# Shaping a minibinder against a DedA family protein

Our target is a DedA family protein from the bacterial candidate phyla: MHELLQPLTDWSLQILEQFGMIGLFIFSFTESLFHPIPVDPILVAMSAMEKWTNLDIFFWATLGSILGGLMAHFAGSTFGKKVFIKFFSQEKFETGKKFMEKWGVWSVIFVAVTPLPFKVIAWMAGILHMNRLSFFIAEVIGRSGRFLLVLWLFKMIKNW

We start from this 73-residue minibinder: WRKIRKKLREKISFYGEGIIQMRLLIITISIVKREIKKGGKLSDKQSRDILKDVFKDYIKYEKLLQKILDLLD

A model of the two together, with the target as the first chain:
Amino acid sequence: MHELLQPLTDWSLQILEQFGMIGLFIFSFTESLFHPIPVDPILVAMSAMEKWTNLDIFFWATLGSILGGLMAHFAGSTFGKKVFIKFFSQEKFETGKKFMEKWGVWSVIFVAVTPLPFKVIAWMAGILHMNRLSFFIAEVIGRSGRFLLVLWLFKMIKNW
Amino acid sequence: WRKIRKKLREKISFYGEGIIQMRLLIITISIVKREIKKGGKLSDKQSRDILKDVFKDYIKYEKLLQKILDLLD
């Protein structure tokens, strides 16, 4: 995992530089699926460039994150506990399982809106076979809320 | 005690990632605000440089988190 962080950051910066909104989509998709590099700084930087509206930035980031989350759900249901532990950790598995067992669909919303690692909950939803529609609705609420919050926060702080 | 260490390790692993991301967001907003006050909007080069520095800080903080977890092992 750690050995891949440097190449992933270099690759991510190249894609964003060349493709803009498509790069944001790809980065958000992969961030929800497996890499830990956060999308929030990218949202702030792209908003500050004033080349795109905040609505466009929000739409592409949210779309990518939602589709990446659905892929993570599929990967969790297909590859199971052993692959999850190889990719992330035993500690993240235990924490995600506890959240999901206690809160169910609500855990998806909470983790998706907060800076906690969404991909852990998305994979866990797949491993525990959460209804795909329930997961989709929950992640739409959570990820859209999170990206709106980030862009709103930057807009407020920028004007100070 | 092993059970307490396991619980603490689980909490630090999960919530530590959240703290790192929150800190990176705050740092990014601070740097970006400072740069746009100078010139009004961010250029492509400024964005790349800022993100590169922020991601470098991410790697640093992630290594620190792992070091803390190793101490609890």

Every structure and binding effect here is a computational prediction, not a measurement.

The binder has two helices joined by a loop. Its first helix runs from a charged patch on the target, around E91 and K98, past the target's P115–P117 loop to a hydrophobic surface that includes V44 and F154. The connecting loop meets target A48 through E50, and the second helix travels back toward the target's amino terminus. At each step, we compare a set of swaps in the binder with the running best.

## The first helix and the connecting loop

We begin with F14S+L42M. Binder F14 nestles among target T95, L116, P117 and V120, while binder L42 rests on target A48 and M49 and shares a backbone hydrogen bond with A48. The variant ranks worse. S14 offers only a hydrogen bond to T95, and M42 keeps only the packing against A48. Lost hydrophobic contact is a likely cause, though either swap could be responsible.

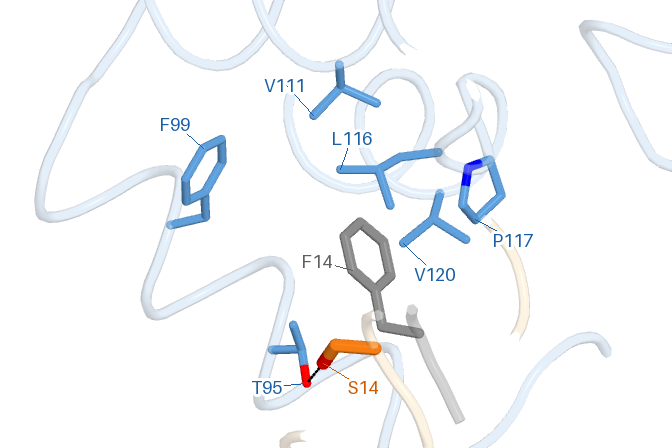
Binder F14S near target T95, L116, P117 and V120, with the old side chain gray, the new one orange and target residues blue. Dashes in these pictures mark polar contacts in a single prediction; the description keeps to bonds found in a majority of the models.

Next comes R9N+E17D+V32L. Binder R9 and E17 form salt bridges with target E91 and K92, respectively, and binder V32 touches target V44 and F154. This design is expected to be a weaker binder. D17 keeps its bridge, but N9 cannot. L32 adds target A45 and A48, yet hydrogen bonds to the target backbone at A48 and I157 disappear, so the extra bulk may nudge the binder out of place.

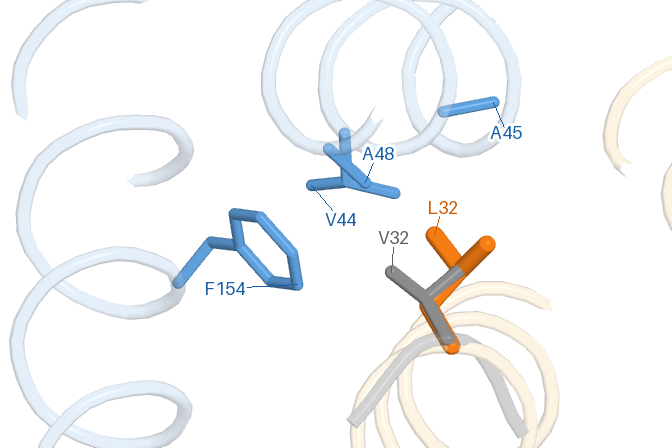
Binder V32L beside target V44, A45, A48 and F154.

## The second helix and the charged patch

Now take D44K+Y58F. Binder D44 touches target M49 and pairs with target K51; binder Y58 lies against target P36 and I37. The pair is predicted to be helpful and becomes the running best. K44 gives up the salt bridge but hydrogen-bonds to the backbone of target E17, while F58 adds target L5 and P38. Lysine's reach may help, as may removing a hydroxyl from nonpolar surroundings.

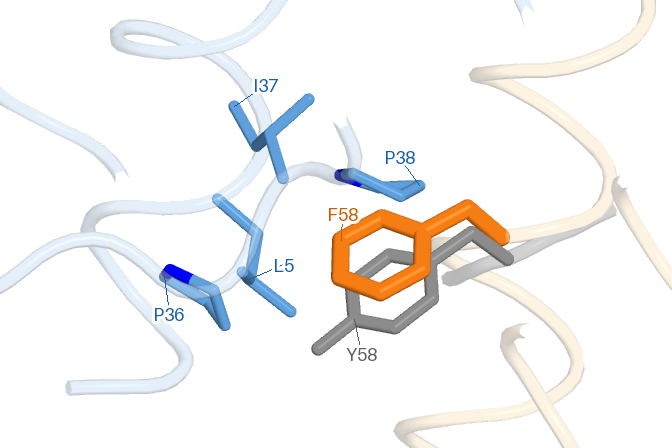
Binder Y58F among target L5, P36, I37 and P38.

In E10R+S47K+F58L, that ring changes again, along with binder S47, which touches target M49. Binder E10 lies by target E91 and E94, with a backbone hydrogen bond to T95 and a salt bridge to K98. The result ranks far worse. No reliable placement emerges for the binder, so we have no new contacts to explain why.

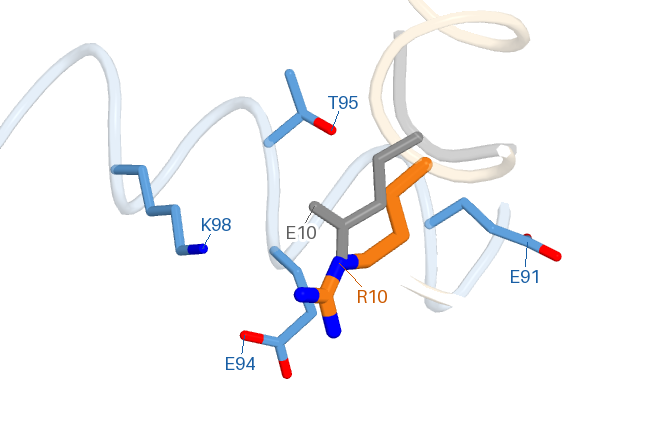
Binder E10R with target E91, E94, T95 and K98.

E10R+V54K repeats the charge reversal beside target K98 and replaces binder V54, which leans on target P41. It is predicted to bind more weakly. R10 pairs with target E94 but sits near the like charge of K98. K54 finds no lasting contact, and binder F58 loses target L5. Repulsion and lost packing plausibly outweigh the new salt bridge.

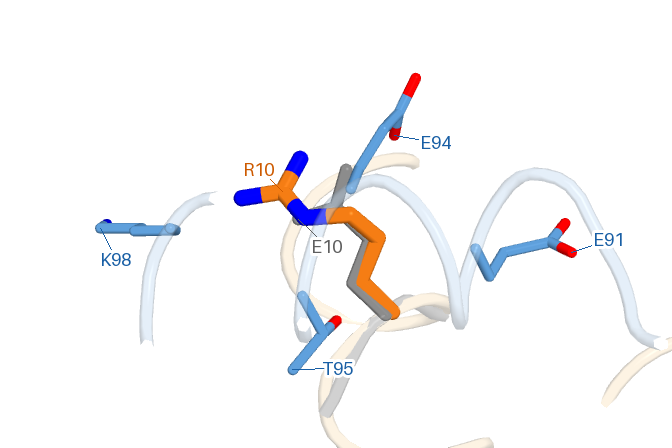
Binder E10R near target E94 and K98.

## Around the connecting loop and the target's P115

Consider K41H+K52F. Binder K41 touches target M49 and E50, and binder K52 lies along target L13. This step ranks worse. H41 keeps only E50, F52 finds nothing beyond L13, and binder F58 slips off target L5. These small changes offer no clear explanation.

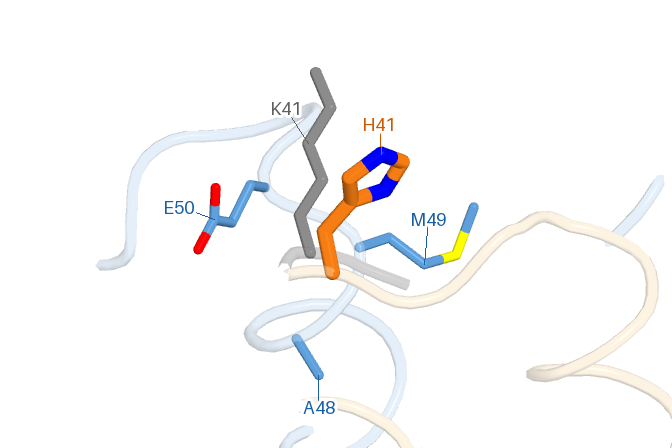
Binder K41H beside target A48, M49 and E50.

For M22L+K33I, we start with binder M22 grazing target P115, and binder K33 touching target I157 and hydrogen-bonding to the backbone at I157 and W160. The swaps are predicted to be harmless, ranking about the same, and are not kept. L22 still only grazes P115. I33 packs against target F154, I157 and K158, perhaps making up for the lost hydrogen bonds.

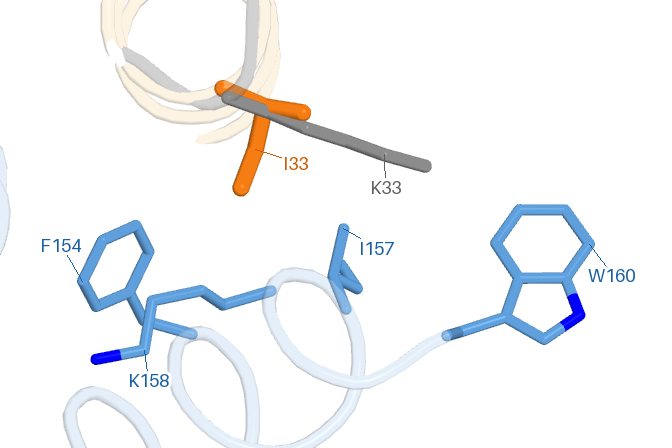
Binder K33I among target F154, I157, K158 and W160.

With F14L+L42S+L51F, we change binder F14 beside target V111 and L116, binder L42 on target A48 and M49, and binder L51 against target P41, I42 and A45. The variant is expected to be a far weaker binder. Its position on the target is uncertain. Reshaping several hydrophobic contacts at once may spoil the fit, but we cannot single one out.

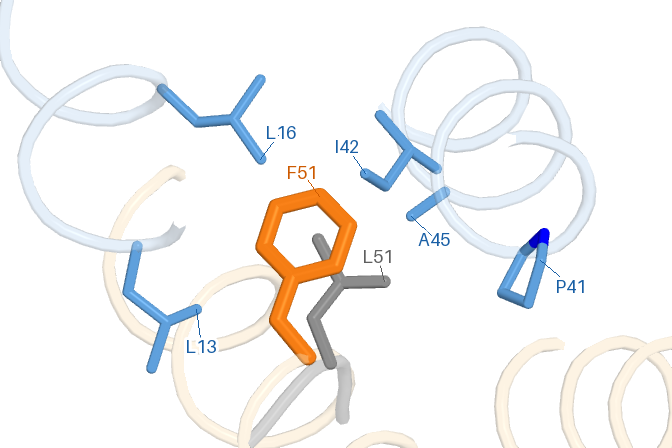
Binder L51F with target L13, L16, P41, I42 and A45.

On to M22K+D73Q. Binder M22 only brushes target P115, and binder D73 has no lasting partner. This design is predicted to bind more tightly, and we carry both swaps forward. Neither new residue gains a contact, although binder S13 now packs against target E91, and binder E17 against target K92. The contacts at the swapped positions don't explain the gain.

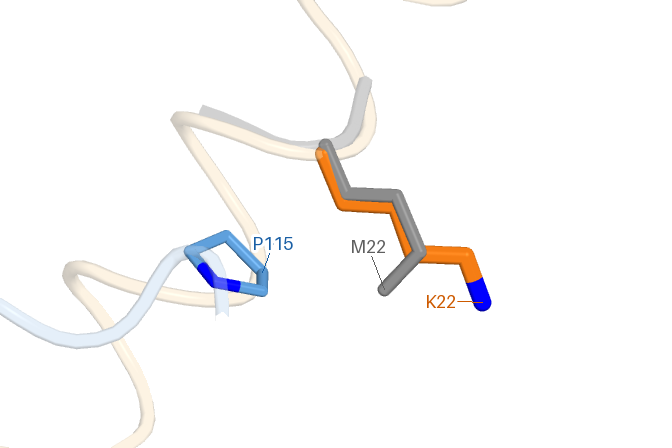
Binder M22K next to target P115.

## Along both helices

Our next step is V32Y+L42M+F55Q. Binder V32 meets target V44 and F154, binder L42 holds target A48 and M49, and binder F55 spans target T9, L13, I37, P38 and I42. Together the swaps are predicted to be harmful. Y32 adds target A45 and A48, but M42 loses M49 and its backbone hydrogen bond. Q55 bonds to target S12 while leaving I37, P38 and I42, probably a poor trade on so nonpolar a surface.

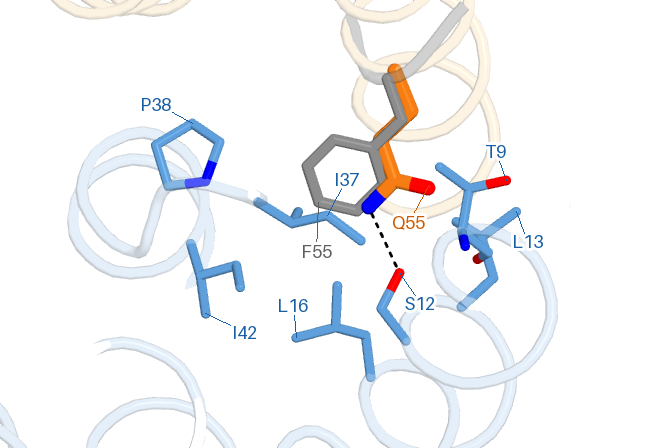
Binder F55Q among target T9, S12, L13, I37, P38 and I42.

What about E10I+K11A+L25H? Binder E10 pairs with target K98, binder K11 skims target T95, and binder L25 touches target D40 and V150. The combination ranks far worse. I10 retains only target E91, A11 has no stable contact, and H25 keeps the same neighbours. The cost could come from the missing salt bridge and backbone hydrogen bond at position 10, or from a polar ring beside V150.

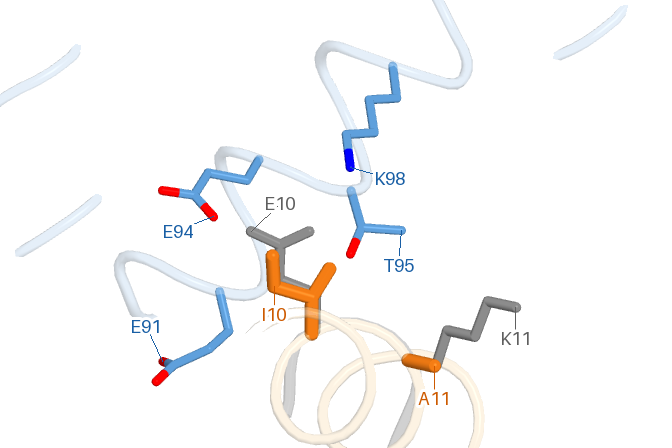
Binder E10I+K11A near target E91, E94, T95 and K98.

K7E+L69I changes two binder residues that have no consistent contact with the target. The ranking is essentially unchanged, and the running best stays. E7 remains free and I69 just grazes target E91, suggesting that these positions contribute little directly.

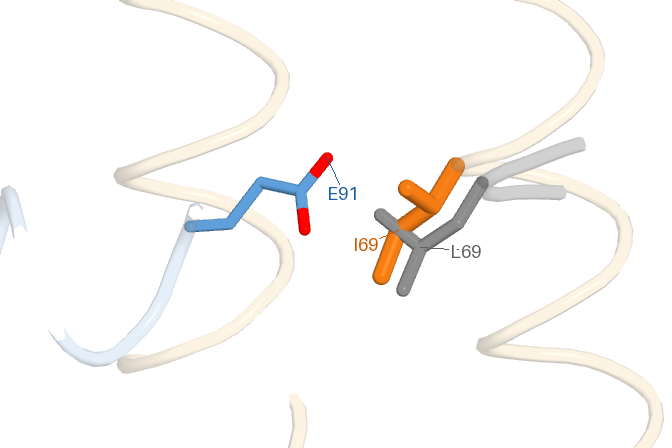
Binder L69I and target E91.

Then we have W1S+K41P+R48L. Binder W1 has no regular partner, binder K41 touches target M49 and E50, and binder R48 forms a salt bridge with target E17. This is expected to be a stronger binder, and it becomes the running best. S1 stays free, the proline keeps E50, and L48 packs against target E17. Binder S47 gains a hydrogen bond to the backbone of target A45. Proline may steady the loop, though no variant isolates its effect.

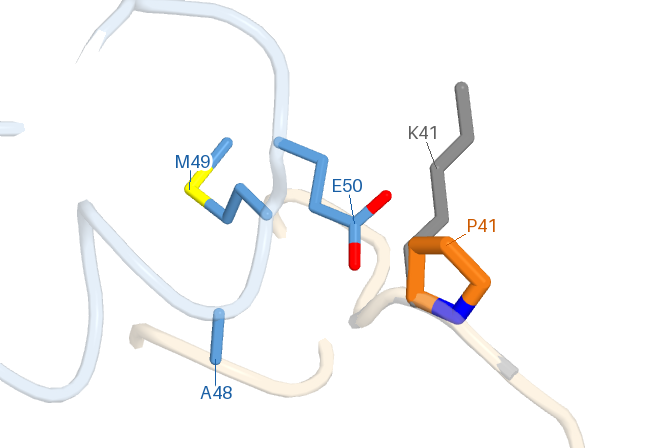
Binder K41P beside target A48, M49 and E50.

Turn to Q21N+K38A. Binder Q21 touches target P38 and P115 and hydrogen-bonds to the backbone of target P36; binder K38 makes no sustained contact. The pair ranks better, and both swaps stay. N21 moves the hydrogen bond to the backbone of P115, and binder K22 now settles against that proline. The shorter amide may let this target loop sit closer.

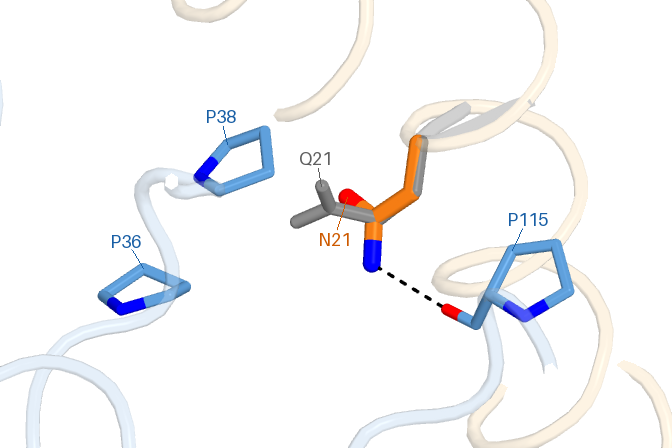
Binder Q21N among target P36, P38 and P115.

In E10D+L48E+F55Y, we alter binder E10, the partner of target K98, and binder L48, which rests on target E17. Binder F55 sits among target T9, L13, F27, I37 and I42. The design is predicted to bind far more weakly and has no dependable bound arrangement. We can only speculate: aspartate may be too short, E48 may repel target E17, or tyrosine's hydroxyl may suit the pocket poorly.

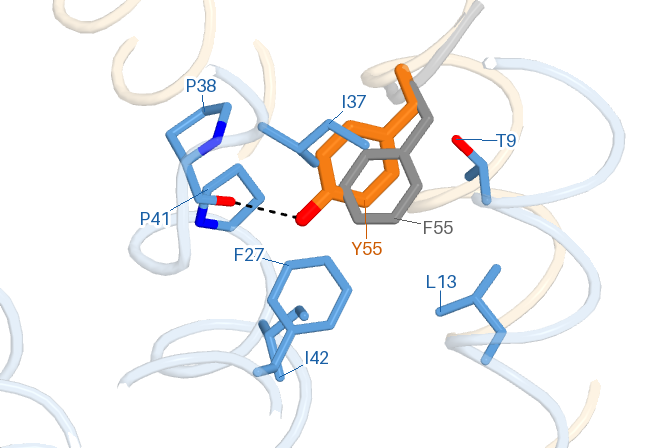
Binder F55Y with target T9, L13, F27, I37 and I42.

## The first helix's contact face

Here is R9L+K33R. Binder R9 bridges to target E91, while binder K33 touches target I157 and bonds to its backbone. The step is predicted to be harmful. R33 keeps those contacts and adds target K158 and W160, and binder E17 gains a salt bridge to target K119. L9, however, scarcely reaches E91. That lost bridge is a plausible cause, as with R9N, though neither swap is tested alone.

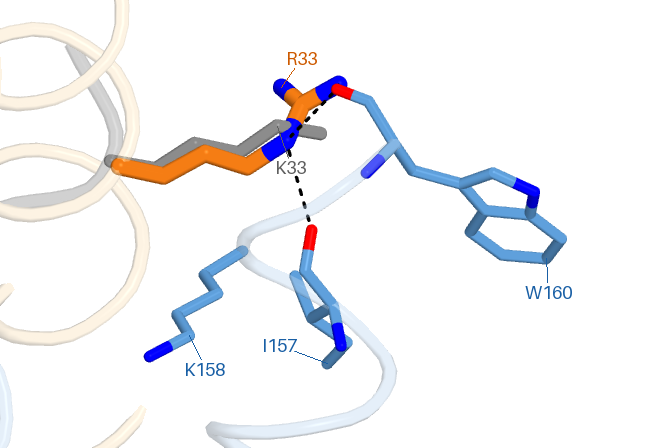
Binder K33R beside target I157, K158 and W160.

F14H+Y15W changes neighbouring rings. Binder F14 contacts target T95, V111, L116, P117 and V120, and binder Y15 shares L116. This variant ranks far worse, with no trustworthy bound structure. Histidine may be too polar here, or tryptophan too large. Notice that serine, leucine and histidine all lack F14's nonpolar ring.

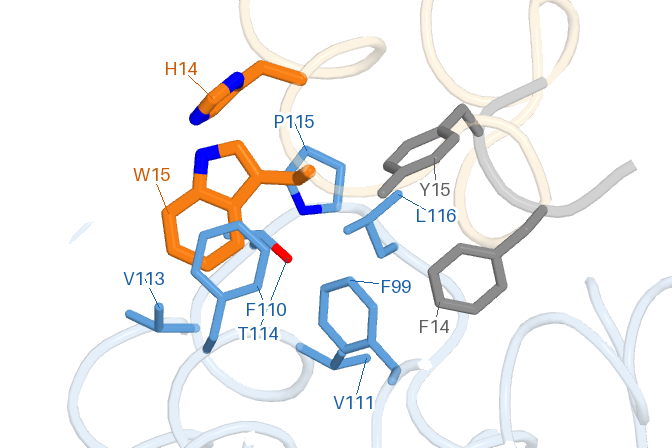
Binder F14H+Y15W, overlaid on the earlier design's pose, near target F99, V111, P115 and L116.

## The second helix's contact face

Now consider L51M+K63E. Binder L51 fits against target P41, I42 and A45, and binder K63 lightly touches target H2. The swaps are predicted to be very harmful. The binder cannot be placed with confidence, so contacts give us no answer, although methionine may fit less well than branched leucine.

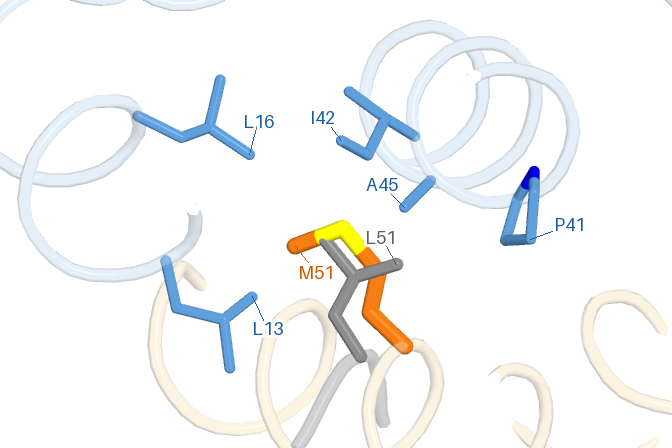
Binder L51M among target L13, L16, P41, I42 and A45.

K22L+S43Q+L51V changes that same leucine, together with binder K22 on target P115 and binder S43 at the edge of target M49. It ranks worse. L22 and Q43 keep their predecessors' contacts, but V51 only brushes target L13, P41, I42 and A45, and binder I59 loses target L5. Valine seems too short to fill the space.

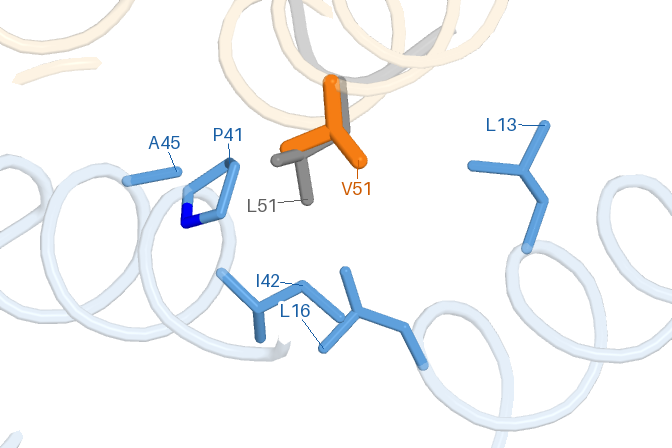
Binder L51V near target L13, P41, I42 and A45.

## The whole interface

The overall best carries W1S+Q21N+M22K+K38A+K41P+D44K+R48L+Y58F+D73Q. It ranks far better than the start, and its interface is predicted with confidence.

Here is its sequence: SRKIRKKLREKISFYGEGIINKRLLIITISIVKREIKAGGPLSKKQSLDILKDVFKDFIKYEKLLQKILDLLQ

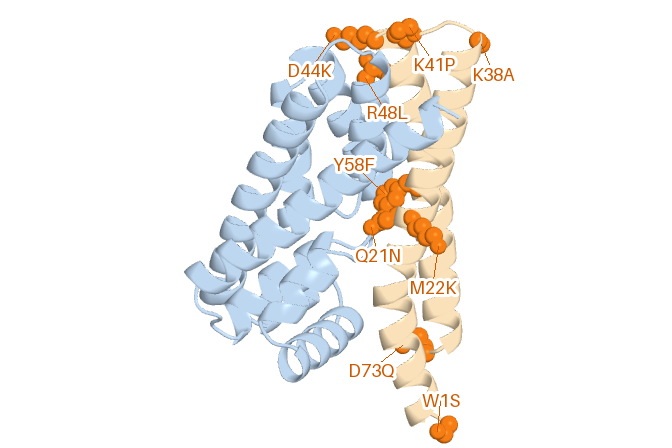
The final complex, with the target pale blue, the binder pale orange and side chains that differ from the start as orange spheres.

So what does this target want? Our swaps all come in groups, so each preference is an inference. The predictions favor hydrophobic anchors of particular shapes on the binder: F14 against target L116 and P117, L42 on target A48 and M49, L51 by target I42 and A45, and F55 and F58 around target I37. A compact valine appears to suit binder position 32.

Around those anchors, they favor binder R9 and E10 paired with target E91 and K98, a short amide at binder position 21, proline at 41, lysines at 22 and 44, and leucine at 48. Binder position 33 seems to accept either hydrogen bonding or hydrophobic packing. What the predictions advise avoiding is breaking the salt bridges at the charged patch, resizing the anchors or making them polar, even when the replacement gains a hydrogen bond.